# Nanobody mutations against the catalytic chain of ferredoxin-thioredoxin reductase

A loop cysteine, set between a proline and an arginine, was the landmark of this site on the catalytic chain of ferredoxin-thioredoxin reductase. All structures and binding effects described here came from computer prediction, not from experiments.

Target sequence: MTSENQNKKLEAMKNFAEQYAKRTDTYFCSEPSVTAVVIQGLAQHKEELGAPLCPCRYYEDKEAEVKNTFWNCPCVPMRERKECHCMLFITPDNEFAGEKQEISWEDLQGVK

Starting nanobody (VHH): QVQLQESGGGLVQAGGSLRLSCAVSGSISLIYNMDWYRQAPGKQRELVASLDFFGKTDYADSVKGRFTITRDNAKNTVYLQMNSLKPEDTAVYYCHARAISRSGGFSRADYWGQGTQVTVSS

Backbone model:
Amino acid sequence: MTSENQNKKLEAMKNFAEQYAKRTDTYFCSEPSVTAVVIQGLAQHKEELGAPLCPCRYYEDKEAEVKNTFWNCPCVPMRERKECHCMLFITPDNEFAGEKQEISWEDLQGVK
Amino acid sequence: QVQLQESGGGLVQAGGSLRLSCAVSGSISLIYNMDWYRQAPGKQRELVASLDFFGKTDYADSVKGRFTITRDNAKNTVYLQMNSLKPEDTAVYYCHARAISRSGGFSRADYWGQGTQVTVSS
């Protein structure tokens, strides 16, 4: 039950990330482990907080930040300026941008 | 392992200046941001200055105009320039980074230095 529930949330965040990258003409990191860690963090926050709060920032009060919505993925900086603080959605002129907008299930699950 | 090493703390008279440094070393995949926190005896740890990946800074109201955070990307080092120091600034200052480590199968974590003492005498 718990493992199946986690996989469903992980799959939902994977599908969201792939669709959003294609829609915004952004790319995943050239190092797939960065993409995997971030998608796992989004799934964890979705599970724990009910929203995909950005996993790449330190928060004093995560529940307040979820209510504020500013850092809920896709966060305001990403929607307005394509500035993803996780390096999940990367513009092609950025040195960290890879060539892919998809991540294999194997790569996604190979991160601790 | 990712390690943060603070330096530059010490004793200084009120009105004086100090520059703290924090060097990040180890098997690092990506550093998202680097910050300075401080904790005075008997008080909660507080954010002093933050520098995000895109170069944007944020400061606690109590230090605005006096403290400046900067970063040397080539050295993976962040600095805190502290001017016009007051006795109220006396604290242990901690460097913090949120990063992805390459060691141990790539993990995202918060990393903290051991702290450096800053003491401002009147």

Residues are numbered sequentially along each chain, without an antibody numbering scheme, which makes that cysteine C56 of the target. Each round mutated the reference, meaning the best design so far, and was compared with it. The first reference was the starting nanobody, which the calculation could not place reliably on the target.

## Round 1: L to R at position 30, Y to N at position 32

These CDR1 mutations ranked worse than the reference and were dropped. They replaced a hydrophobic side chain and an aromatic ring with more polar groups, but neither design docked convincingly, so no contact could explain the result.

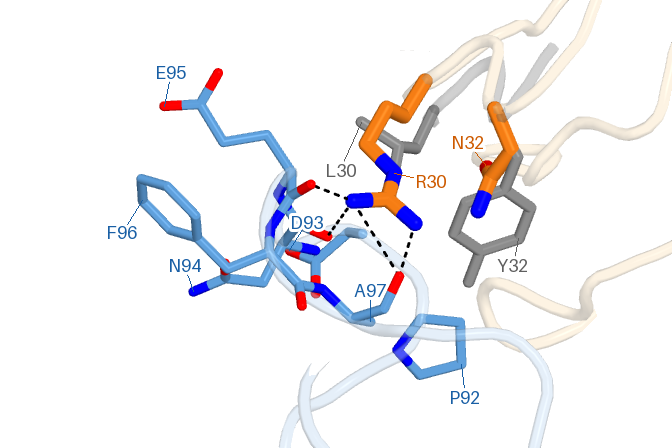
L to R at position 30 and Y to N at position 32 near target residues P92 to A97, with the old binder overlaid on the new pose, old side chains gray, new ones orange and target residues blue. Dashes in these pictures mark polar contacts in a single prediction; a bond that most other predictions lack is treated as absent in the text.

## Round 2: G to A at position 105, F to D at position 106

The calculation disfavored this CDR3 pair. Alanine restricts a backbone that glycine leaves flexible, and aspartate puts a charge in place of a nonpolar ring. Either could have mattered, but the binding mode stayed unresolved.

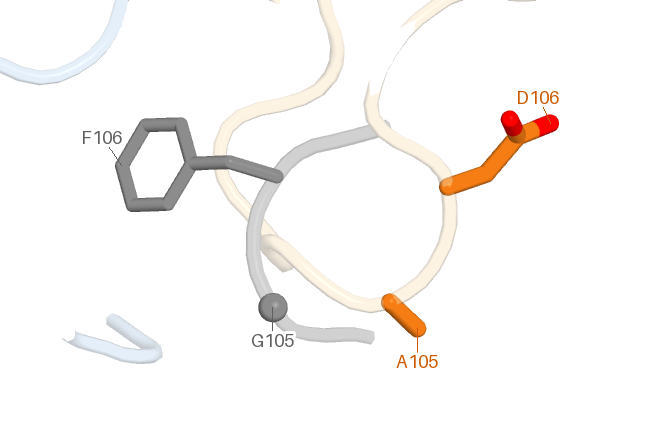
G to A at position 105 and F to D at position 106, with the old binder overlaid on the new pose and no target residue near enough to draw.

## Round 3: S to D at position 29, F to D at position 53

Aspartates in CDR1 and CDR2 were expected to reduce affinity. The binder gained negative charge and lost an aromatic surface, and its position on the target remained uncertain.

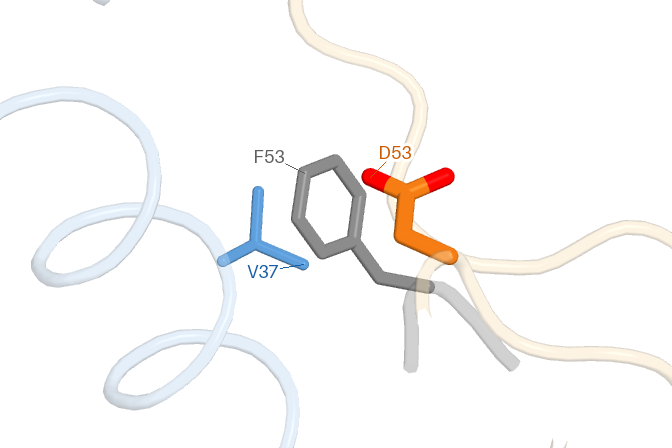
F to D at position 53 near target V37, with the old binder overlaid on the new pose.

## Round 4: I to A at position 100, R to Y at position 102

This variant ranked worse. Within CDR3, a branched hydrophobic side chain shrank to a methyl group and a positive charge gave way to a ring. No dependable complex was available to interpret either change.

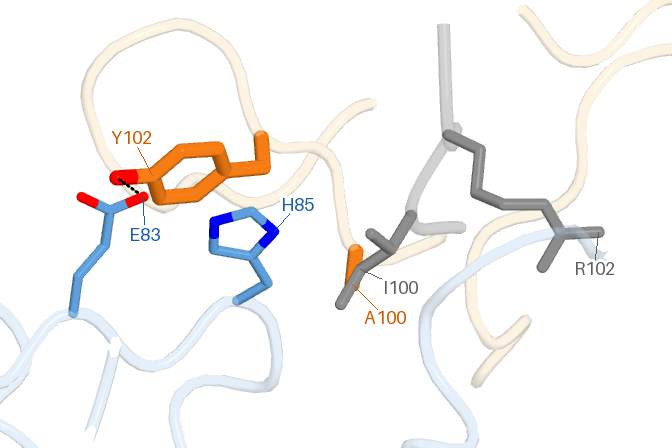
I to A at position 100 and R to Y at position 102 near target E83 and H85, with the old binder overlaid on the new pose.

## Round 5: S to H at position 29, F to H at position 106

Histidines in CDR1 and CDR3 were disfavored by the calculation. Binder position 29 became bulkier and position 106 more polar, but the docking was too uncertain to assign a cause.

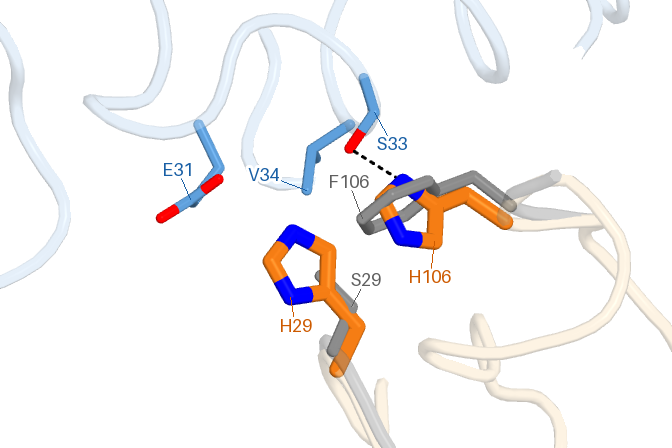
S to H at position 29 and F to H at position 106 with target E31, S33 and V34.

## Round 6: I to M at position 100, F to L at position 106

The ranking was essentially unchanged, and the reference stayed. Both CDR3 mutations preserved hydrophobic character, which may explain the tie, although a tie between poorly placed designs said little about the needs of either position.

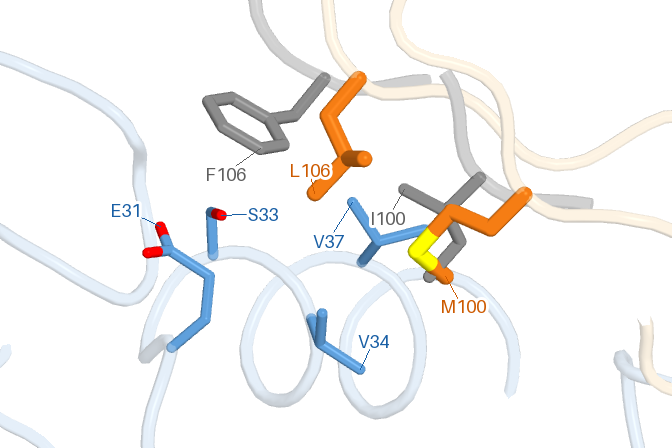
I to M at position 100 and F to L at position 106 with target E31, S33, V34 and V37.

## Round 7: I to W at position 100, G to E at position 104

Lower affinity was predicted for this pair. CDR3 took on a bulky indole and traded a flexible glycine for an acid, without settling into a credible binding mode.

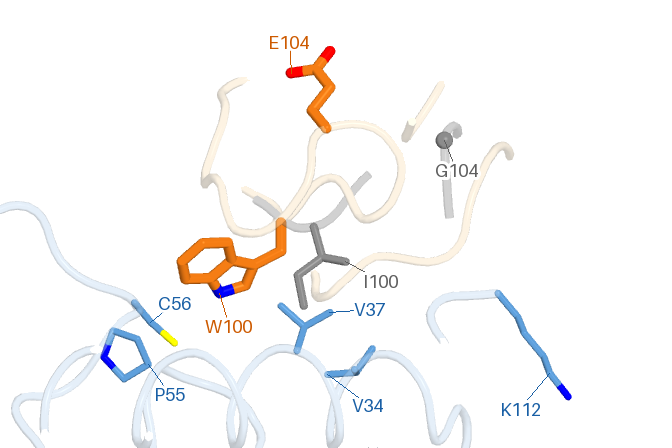
I to W at position 100 and G to E at position 104 with target V34, V37, P55, C56 and K112.

## Round 8: L to R at position 30, F to M at position 106

Arginine in CDR1 with methionine in CDR3 ranked worse, and the placement was again unreliable. Both variants carrying binder R30 had fared poorly, suggesting a preference for leucine there, but each also carried another mutation.

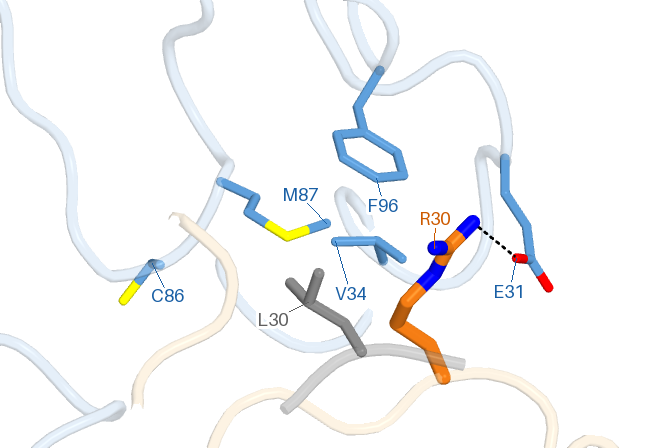
L to R at position 30 with target E31, V34, C86, M87 and F96.

## Round 9: Y to L at position 32, R to Q at position 108

The calculation disfavored these mutations. CDR1 lost a ring, and a CDR3 arginine became neutral while staying polar. There were no trustworthy contacts to account for the decline.

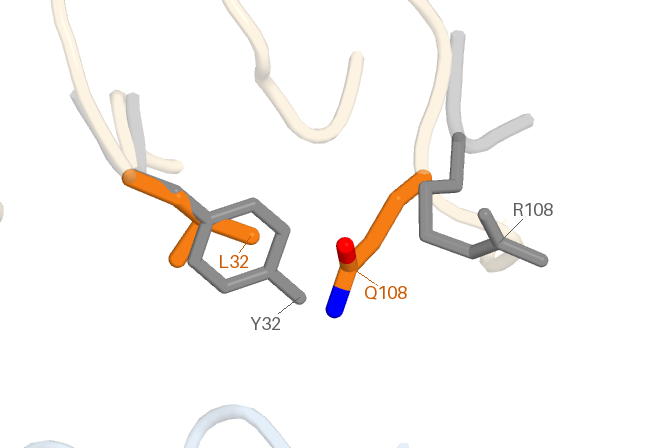
Y to L at position 32 and R to Q at position 108, with the old binder overlaid on the new pose and no target residue near enough to draw.

## Round 10: K to D at position 56, I to A at position 100

Reversing a CDR2 charge while trimming a CDR3 side chain was expected to reduce affinity. As in round 4, the alanine may have removed useful hydrophobic bulk, but the second mutation and the unresolved complex left that open.

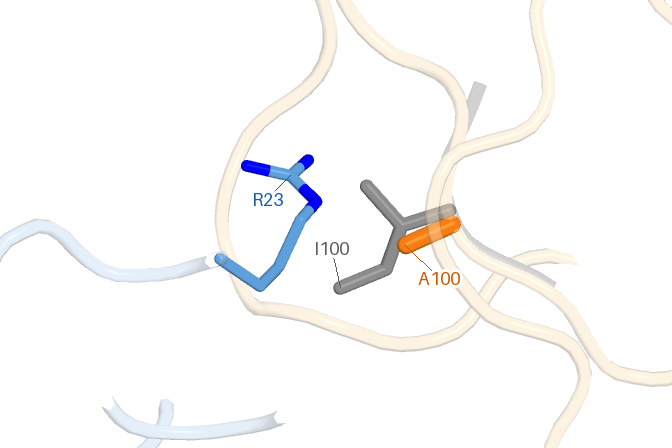
I to A at position 100 near target R23, with the old binder overlaid on the new pose.

## Round 11: D to N at position 52, R to L at position 108

This design ranked far better and became the reference, carrying both mutations forward. The nanobody now adopted a well-defined pose. Its L108, in CDR3, lay against the target's helix residue V37 and loop residues P55 and C56, while its N52, in CDR2, only grazed target H85.

Valine, proline and cysteine form a largely nonpolar surface, which plausibly suited leucine better than the charged arginine or the polar glutamine of round 9. Asparagine removed a negative charge with little change in shape and could have helped despite its marginal contact. Neither mutation was tried alone, so the gain belonged to the pair.

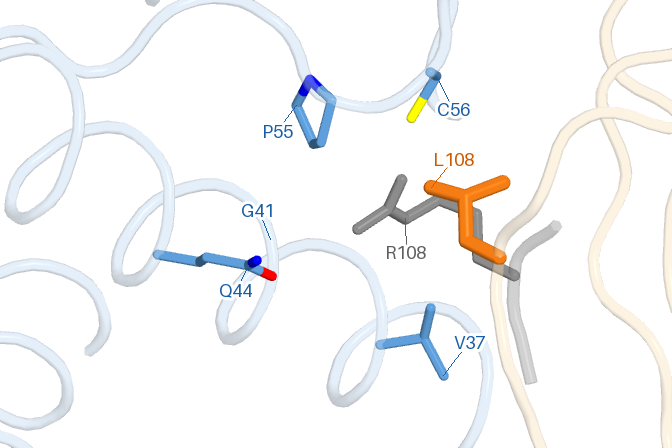
R to L at position 108 with target V37, G41, Q44, P55 and C56.

## Round 12: F to L at position 53, F to Y at position 106

The calculation favored this pair, and both mutations entered the reference. In CDR2, binder F53 had rested on target M87 and F96, whereas the smaller L53 reached only M87. In CDR3, binder Y106 kept the phenylalanine's contacts with target S33 and V111, and it also leaned on target E31 and formed a hydrogen bond to it.

Target E31 additionally gained a hydrogen bond from binder S29 and a salt bridge with binder R102. A tyrosine hydroxyl is a good partner for a carboxylate and may have helped organize this cluster, though its effect could not be separated from that of L53.

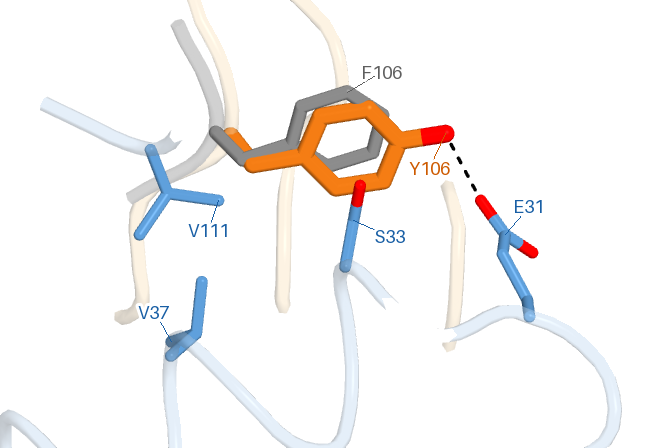
F to Y at position 106 with target E31, S33, V37 and V111.

## Round 13: Y to R at position 32, R to K at position 98

A large loss of affinity was predicted, and the mutations were discarded. In the reference, Y32 of CDR1 had nestled against target C56, H85 and C86, with a hydrogen bond to the C86 backbone. R98 of CDR3 had lain along target C56 and R57 and donated hydrogen bonds to the backbone of P55 and R57.

The variant could no longer be placed reliably. Arginine was probably a poor substitute for a ring among the cysteines, and lysine lacks the flat guanidinium group that lets arginine span backbone carbonyls. Either mutation might have been responsible.

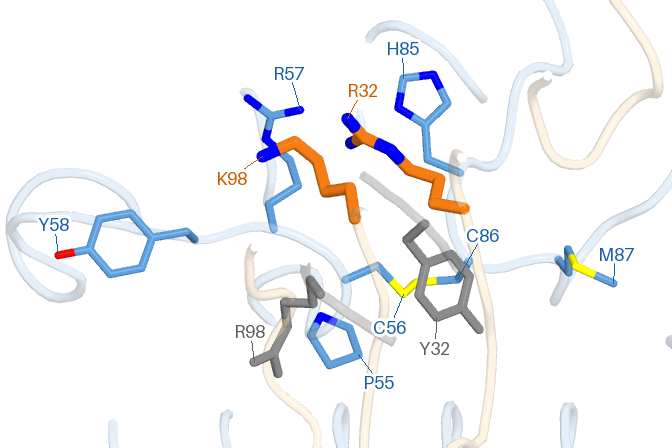
Y to R at position 32 and R to K at position 98 with target P55 to Y58 and H85 to M87.

## Round 14: Y to R at position 32, L to I at position 108

This variant ranked far worse than the reference. The defined pose disappeared, and with it the fit of binder Y32 against the target's cysteines and of binder L108 against target V37, P55 and C56.

Binder R32 was shared with round 13, making it the likelier cause. However, isoleucine branches closer to the backbone than leucine and could also have fitted poorly.

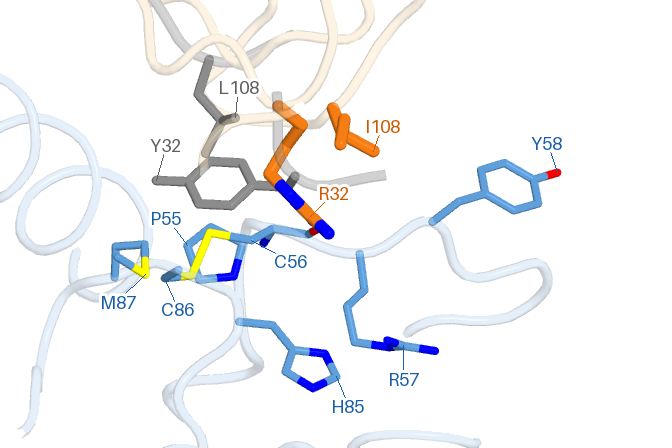
Y to R at position 32 and L to I at position 108 with target P55 to Y58 and H85 to M87.

## Round 15: Y to F at position 32, R to H at position 102

The result was about level with the reference, which was retained. Binder F32 still pressed against target C56 and C86 but lost the H85 contact and the hydrogen bond to C86. In CDR3, H102 gave up the arginine's salt bridge with target E31 and found no lasting partner.

Binder S29 and Y106 also lost their hydrogen bonds to E31, and binder R98 lost its bond to the backbone of target R57, while binder L30 gained contact with target V34. The tie suggested that the ring at position 32 mattered more than its hydroxyl, and that the polar links to E31 were dispensable or offset by the new packing.

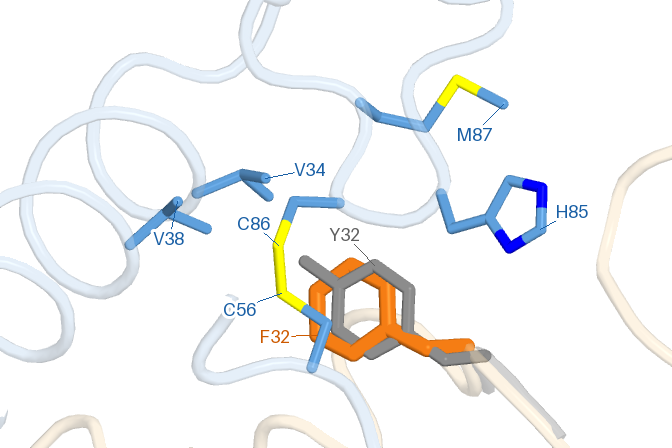
Y to F at position 32 with target V34, V38, C56, H85, C86 and M87.

## Round 16: Y to R at position 106, D to N at position 110

These CDR3 mutations were disfavored by the calculation and were not kept. Binder Y106 had engaged target E31, S33 and V111, but R106 touched only S33 and formed no salt bridge with E31 despite its opposite charge. Binder N110 stayed against target Y58, as the aspartate had, and binder R98 lost its hydrogen bond to the backbone of target R57.

Reduced coverage at position 106 was a plausible cause, although an indirect effect of N110 remained possible.

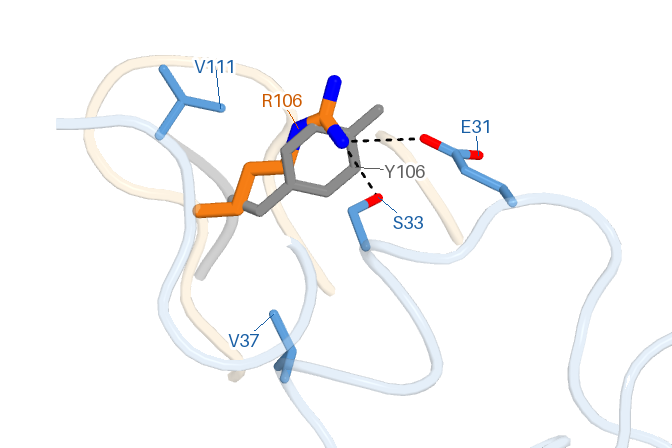
Y to R at position 106 with target E31, S33, V37 and V111.

## Round 17: K to E at position 56, Y to L at position 106

This pair was expected to reduce affinity, so the reference stood. Binder K56, in CDR2, had sat near the positive target R81, and E56 instead sat near the negative target E83. The reversal apparently exchanged one repulsion for another.

Binder L106 kept only the contact with target S33, and the salt bridge from binder R102 to target E31 disappeared. Leucine here had been part of a tie in round 6, before there was a defined pose, but in this interface a ring seemed to cover the surface better.

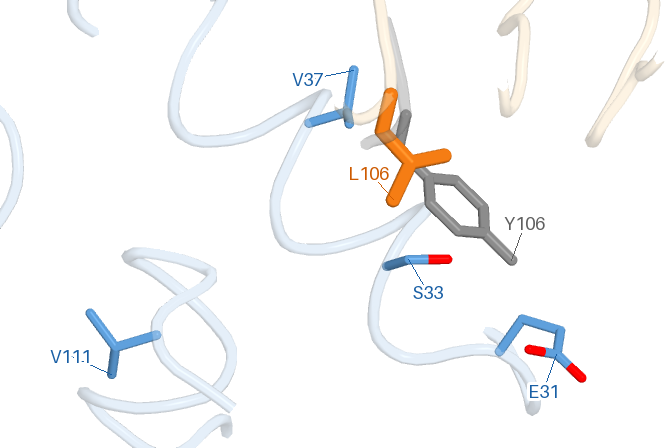
Y to L at position 106 with target E31, S33, V37 and V111.

## Round 18: R to F at position 98, D to L at position 110

The calculation strongly disfavored these CDR3 mutations, and they were rejected. Binder F98 still lay against target C56 and R57 but could not donate the arginine's hydrogen bonds to the target backbone. Binder L110 made no stable contact, and target Y58, previously touched by D110, also lost binder H96 and the framework residue Y37.

Binder Y106 lost its hydrogen bond to target E31 as well. A new hydrogen bond from binder S29 to target S33 and contact between binder L30 and target V34 did not compensate. The added hydrophobicity seemed to come at the expense of a polar arrangement that held the binder against this loop.

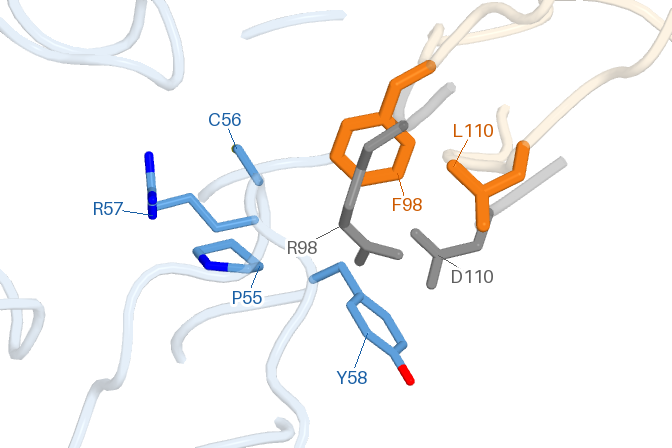
R to F at position 98 and D to L at position 110 with target P55, C56, R57 and Y58.

## The final design

The best design was that of round 12, which ranked far better than the start and had a confidently predicted interface. It carried D to N at position 52, F to L at position 53, F to Y at position 106 and R to L at position 108.

Final sequence: QVQLQESGGGLVQAGGSLRLSCAVSGSISLIYNMDWYRQAPGKQRELVASLNLFGKTDYADSVKGRFTITRDNAKNTVYLQMNSLKPEDTAVYYCHARAISRSGGYSLADYWGQGTQVTVSS

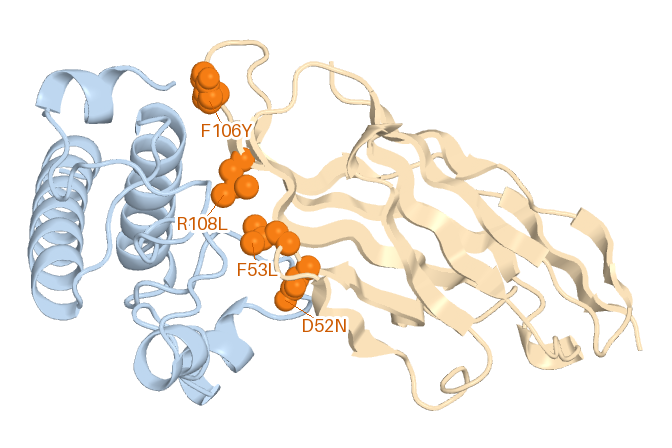
The whole final complex, with the target pale blue, the binder pale orange and side chains that differ from the start as orange spheres.

## What this target wants from a binder

The predictions favored a binder that surrounded target C56, with leucine at position 108 on the patch shared with V37 and P55, an aromatic ring at position 32 against C56 and C86, and arginine at position 98 bonded to the loop backbone. They also favored a ring at binder position 106, tyrosine in the best design, reaching target S33 and V111. Polar links to target E31 appeared less essential. All mutations came in pairs, so these preferences were inferences.

Around that core, binder Y37, H96, D110 and W112 enclosed target Y58, and binder I100 covered target V34 and V37. The hydrophobic binder residues L30, L53 and F54 gathered at target M87, and binder G105 formed a backbone hydrogen bond with target K112.

The predictions argued against arginine at binder position 32, charged or polar side chains at 108, and giving up the ring at 106. They also disfavored the variants that replaced binder R98, even with lysine. Charge reversal at binder position 56 offered no evident relief, because the target presented both R81 and E83 nearby.